Researcher: The target is a putative pterin-4-alpha-carbinolamine dehydratase from Polyangiaceae.

Target sequence: MSKREQLSGDAIASFVGTHPGWERAGDALERVYPFPDYSAAVGFVMRVALAAERRDHHPDLLLSWGKVKVSWSTHDAGGITGLDTEMAALCDRLSAG

Starting nanobody, numbered sequentially: QVQLQESGGGLVQPGGSLRLSCAASGFTISSYIVGWVRQAPGEGREWVSAIWWDSGITSYADSVKGRFTIARDNVKNTLYLLMDSLKSDDTAVYYCARLNLSLTGGGGHKIYWGQGTQVTVSS

This is the structural model for those sequences.
Amino acid sequence: MSKREQLSGDAIASFVGTHPGWERAGDALERVYPFPDYSAAVGFVMRVALAAERRDHHPDLLLSWGKVKVSWSTHDAGGITGLDTEMAALCDRLSAG
Amino acid sequence: QVQLQESGGGLVQPGGSLRLSCAASGFTISSYIVGWVRQAPGEGREWVSAIWWDSGITSYADSVKGRFTIARDNVKNTLYLLMDSLKSDDTAVYYCARLNLSLTGGGGHKIYWGQGTQVTVSS
């Protein structure tokens, strides 16, 4: 299966079940990462942005006091793909600092 | 059209100082997260420092904290990186970068890059 094809509901459920903090929100995977302050949150955002550039696949990011919400979806596939789960797992590693 | 033009790189001895400049056009730097990213020979790009748009909150990678200072001049629309206590492993091409944050789909969070300026720290 191409990484840019929509995953089955079972594949998405398996990812969510094995990656604590990630949730399915419609056509996207979402997770909120806590940080001690805005400076740490900006650092995480920069690391995610660089990783997104390497894969030419970009998340939606929402920065707020001490947290970053990350949302992965593949718009031209109309949902969640293997690339989205790959990038979600990478974000977990980037957040561990 | 968004453009970022870096300058101020050069050859410097360990312990030395440099000030990098990034002249921005086509956007207002106080409206975006802007920062510096570097790439050492044979390495991937590593973030160095960023400044948050409205509030001016700054962030630094651990490797440069206490030695580098990011600043911006909103009148000149220019971003700076003051580098002190330079070490040989600071040798890299330094890029000015702007994040394009989007709260709704479309373009995603693409980074806009300058051409880079070379910093070489050598005895």

Modeller: All structures and outcomes here are computed predictions, not measurements.

Researcher: The first step is W52L in the binder's CDR2, where tryptophan touches target Y38, V42 and L63. What happens?

Modeller: A large predicted gain, so this becomes the running best. Leucine keeps only target Y38, while binder H109 shifts its hydrogen bonding from target P59 to H58. Tryptophan may be too bulky here.

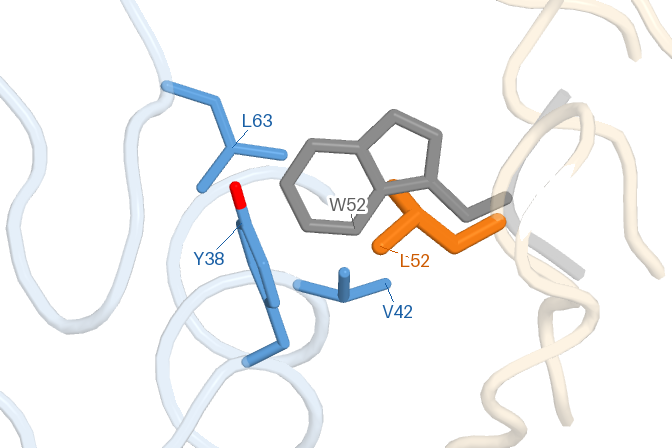
W52L beside target Y38, V42 and L63, with the old side chain gray, the new one orange and target residues blue. These views use one predicted model apiece and draw its polar contacts as dashes; a bond that most other predictions lack is treated as absent in the text.

Researcher: What about S59Y with H109T? In CDR2, S59 hydrogen-bonds to target S39 and touches V42; in CDR3, H109's backbone bonds to target H58.

Modeller: The prediction holds level, so neither is kept. Tyrosine trades serine's contacts for target G43 and M46, while threonine bonds to target H58 and meets A49, P59 and L61. Opposing effects could be cancelling.

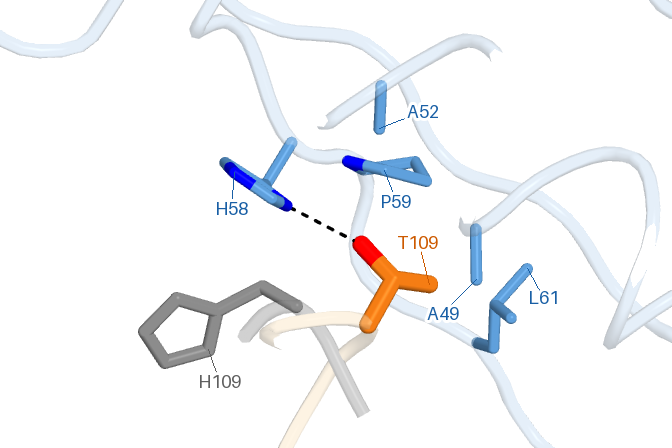
H109T with target A49, H58, P59 and L61.

Researcher: And I111Y in CDR3? Isoleucine lies against target A49 and E53, its backbone bonding to the latter.

Modeller: The modelled interaction gets weaker. Tyrosine adds target M46 and L50, including a hydrogen bond to M46's backbone. Burying its hydroxyl on this greasy helix may cost more than that bond repays.

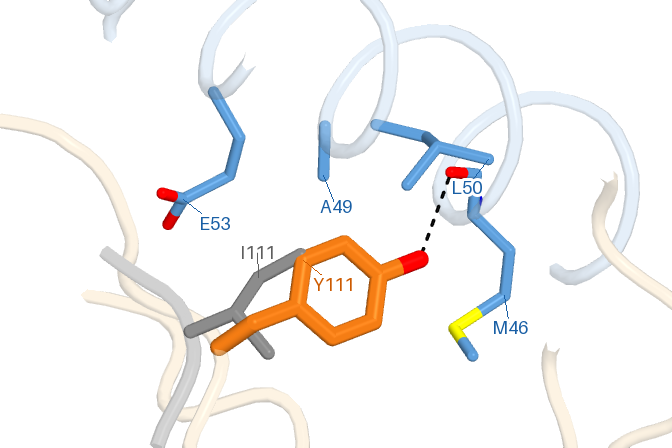
I111Y with target M46, A49, L50 and E53.

Researcher: How does I111F fare, replacing that same isoleucine?

Modeller: About even with the running best, so isoleucine stays. Phenylalanine covers the same target residues as tyrosine, without hydrogen bonds, suggesting that the ring fits and the hydroxyl is the liability.

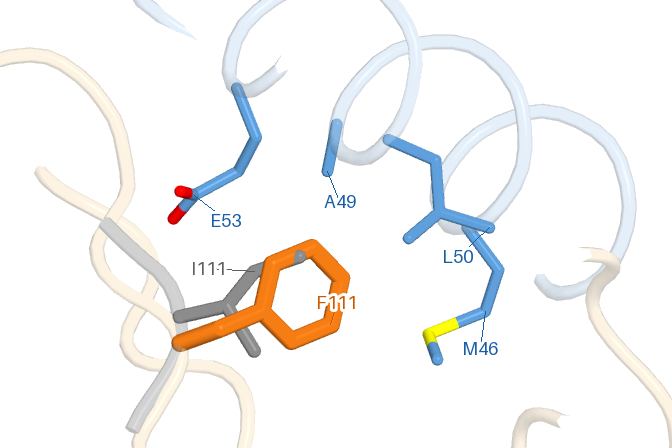
I111F with target M46, A49, L50 and E53.

Researcher: L99V shortens a CDR3 leucine touching target M46 and A49. What follows?

Modeller: No appreciable predicted change, and leucine stays. Valine keeps only target M46, but binder L101 picks up target V45 and L63, perhaps compensating.

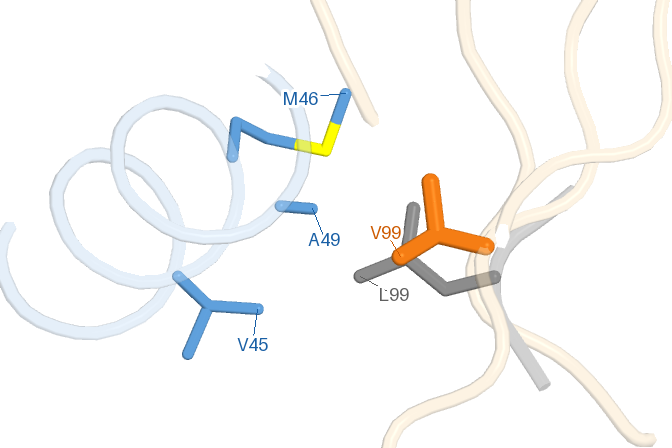
L99V near target V45, M46 and A49.

Researcher: What does S59Q do, where serine nestles against target S39 and V42?

Modeller: It brings a predicted loss. Glutamine preserves the hydrogen bonds to target S39 but loses the close packing, and binder L52 leaves target Y38. The longer chain probably fits poorly.

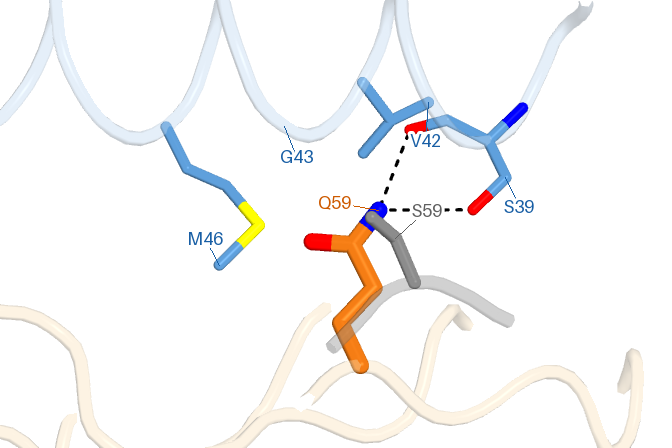
S59Q near target S39, V42, G43 and M46.

Researcher: And S59Y alone, replacing that serine bonded to target S39?

Modeller: The modelled interaction weakens. Tyrosine reaches target G43 and M46 but abandons the S39 bonds, and binder V37 loses target L50. The ring seems to disturb how the binder sits.

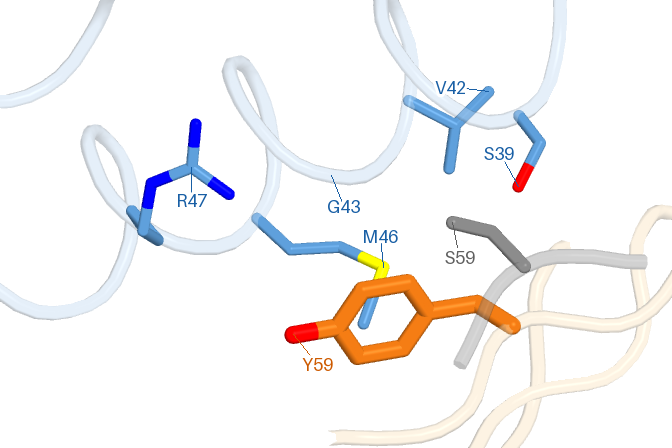
S59Y near target S39, V42, G43 and M46.

Researcher: This step pairs L99N with I111L. The old leucine touches target M46 and A49, the isoleucine target A49 and E53.

Modeller: Together they give a predicted loss. Asparagine only grazes target V45 and M46, while the new leucine adds target L50. A polar amide on a hydrophobic patch is the likelier cause, though neither substitution is isolated.

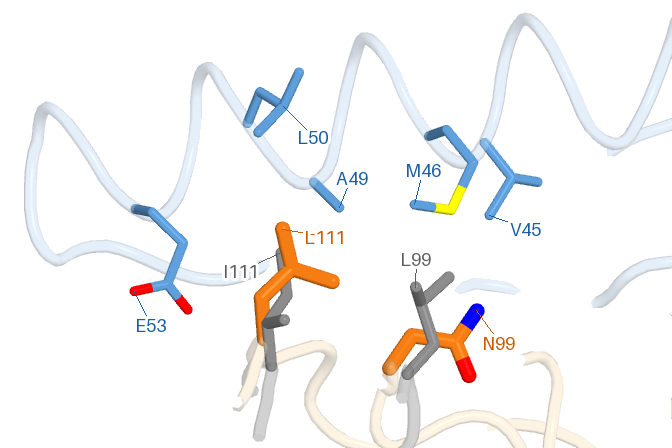
L99N and I111L with target V45, M46, A49, L50 and E53.

Researcher: S59T adds a methyl to the serine beside target S39 and V42. Does that matter?

Modeller: Yes, the modelled interaction gets weaker. Threonine retains the packing and the bond to target S39's backbone, but not to its side chain, and binder L99 loses target A49. Space here appears tight.

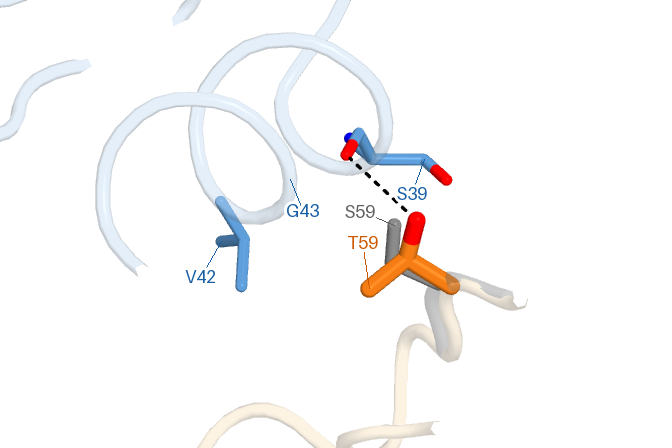
S59T near target S39, V42 and G43.

Researcher: What about H109T alone, where histidine's backbone bonds to target H58?

Modeller: A predicted gain, and it joins W52L in the running best. Threonine hydrogen-bonds to target H58 and settles against A49, P59 and L61. Its hydroxyl and methyl plausibly suit this partly polar, partly greasy spot.

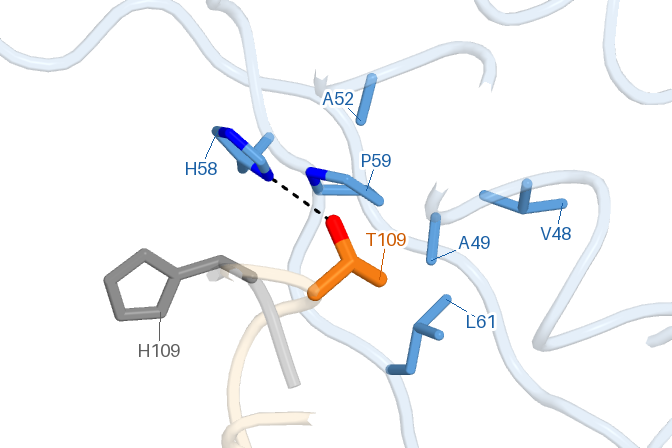
H109T among target V48, A49, A52, H58, P59 and L61.

Researcher: From there, S59Y with T109S? Binder S59 touches target S39 and V42, and T109 has the contacts you just described.

Modeller: That pair is a predicted loss. Tyrosine meets only target M46, and the new serine makes just a backbone bond to target P59. Losing the methyl may hurt, but S59Y is already unfavorable alone.

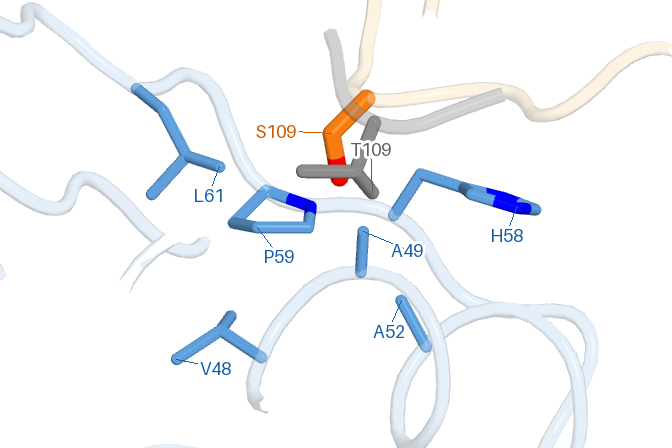
T109S among target A49, H58, P59 and L61.

Researcher: And G107Y, at a CDR3 glycine whose backbone bonds to target L61?

Modeller: The prediction hardly moves, so glycine stays. Tyrosine gives up that bond and leans on target D60, apparently an even trade.

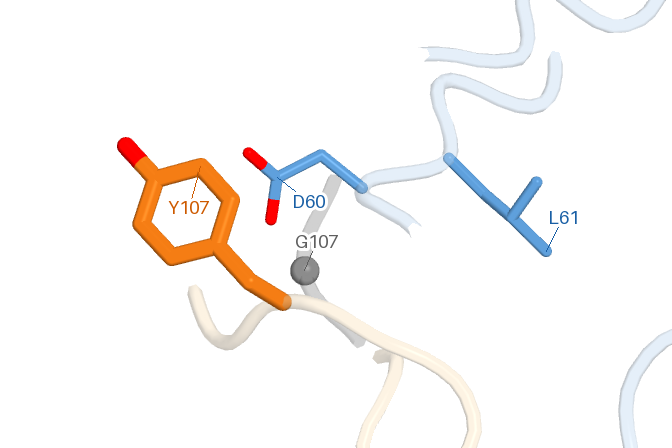
G107Y beside target D60 and L61.

Researcher: How about T104I with I111L? In CDR3, T104 just brushes target L62, while I111 touches target A49 and E53.

Modeller: Essentially unchanged in the model; neither is carried forward. Binder I104 finds no stable partner. Leucine adds target M46, L50 and a backbone bond to E53, but binder A50, L99 and G107 lose contacts, possibly offsetting that.

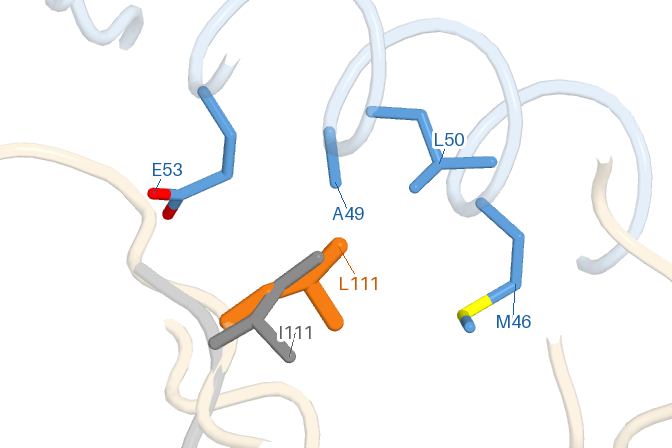
I111L with target M46, A49, L50 and E53.

Researcher: T109Y replaces the threonine contacting target A49, H58, P59 and L61. What results?

Modeller: A weaker modelled interaction. Tyrosine touches the same residues but bonds to target A49's backbone instead of H58. Binder A50 and L99 lose helix contacts, so the ring may wedge the surfaces apart.

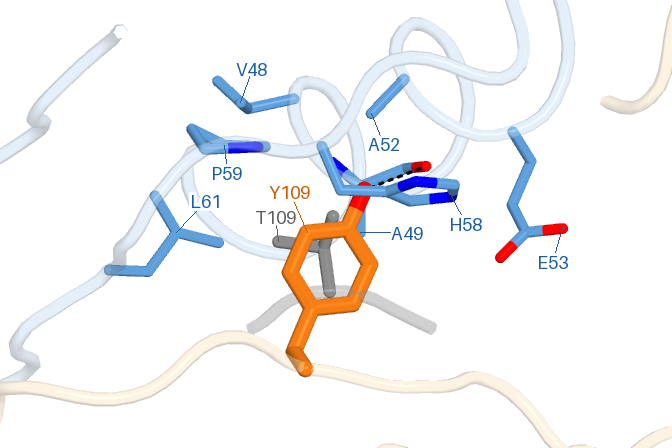
T109Y among target A49, H58, P59 and L61.

Researcher: What of A50Y in CDR2, where alanine touches target M46?

Modeller: No real predicted difference, and alanine stays. Tyrosine adds target V42, while neighboring binder residues both gain and lose contacts. The bulk seems to be absorbed by rearrangement.

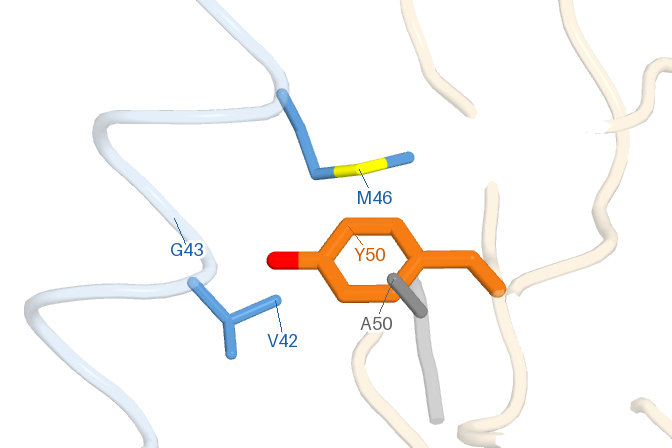
A50Y near target V42, G43 and M46.

Researcher: And S102G with I111F? In CDR3, S102 has no lasting target contact, and I111 rests against target A49 and E53.

Modeller: The modelled interaction gets stronger, and both enter the running best. Phenylalanine adds target M46 and L50, and glycine skims target D60. Binder G108 and T109 gain backbone bonds along target H58 to D60, though binder G107 loses its own. Since I111F alone is neutral on an earlier background, glycine may help the loop settle, perhaps in concert with the ring.

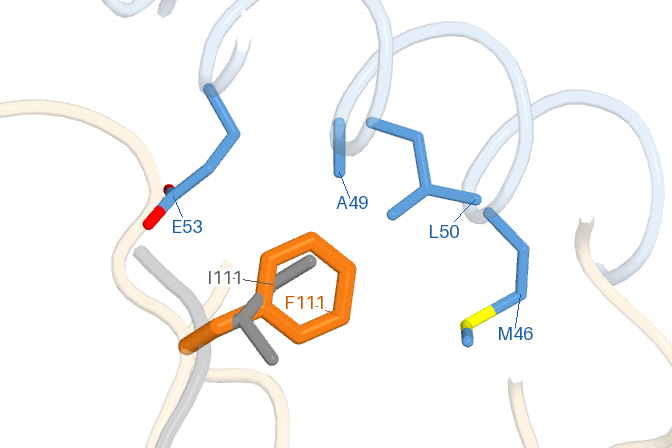
I111F beside target M46, A49, L50 and E53.

Researcher: I57V trims a CDR2 isoleucine lying against target Y38. Any effect?

Modeller: The prediction stays about the same, so it is not kept. Valine holds target Y38 and adds S39, while binder T109 loses its bonds to target H58. The extra methyl looks dispensable.

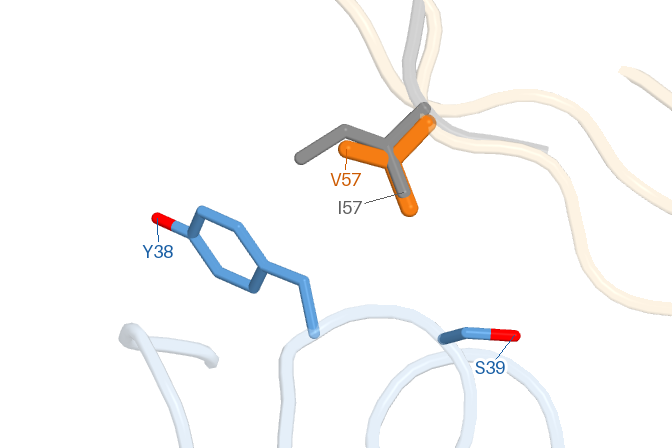
I57V beside target Y38 and S39.

Researcher: What about G107R with T109Q? Glycine lightly contacts target H58 and D60; threonine bonds to target H58 and P59 and touches A49 and L61.

Modeller: The predicted loss is large. Arginine meets target D60 and bonds to H75. Glutamine keeps the backbone bonds but loses the side-chain bond to target H58 and the packing against A49 and P59. Losing threonine's compact fit may matter, but the substitutions cannot be separated.

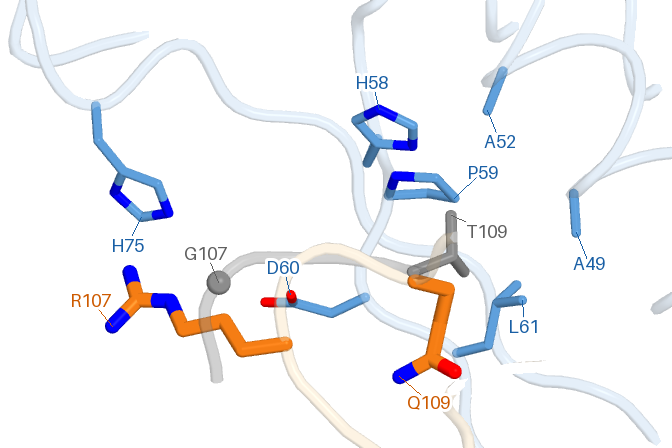
G107R and T109Q with target A49, H58, P59, D60, L61 and H75.

Researcher: Which design comes out best overall?

Modeller: The one carrying W52L, S102G, H109T and I111F, a large predicted gain over the start, with a confidently modelled interface.

Its sequence: QVQLQESGGGLVQPGGSLRLSCAASGFTISSYIVGWVRQAPGEGREWVSAILWDSGITSYADSVKGRFTIARDNVKNTLYLLMDSLKSDDTAVYYCARLNLGLTGGGGTKFYWGQGTQVTVSS

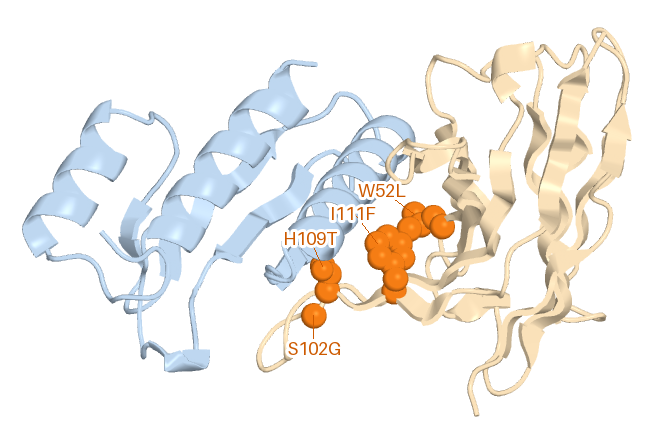
The whole final complex, target pale blue and binder pale orange, with side chains that differ from the start as orange spheres.

Researcher: So what does this target want from a binder?

Modeller: The predictions favor hydrophobic cover for the target helix around M46, A49 and L50, supplied by binder V37, W47, A50, L99, F111 and W113. Near target Y38, S39 and V42, they favor leucine over tryptophan at binder position 52, and a small, hydrogen-bonding serine at 59. Along target H58 to L61, they favor CDR3 backbone bonds and a compact threonine at binder position 109, with glycine at 102 helpful when paired with F111.

On the binder, they argue against enlarging 59, against tyrosine at 109 or 111 and, less certainly, against a polar residue at 99. G107R with T109Q is also a pairing to avoid. Extra contacts alone do not reliably bring a predicted gain.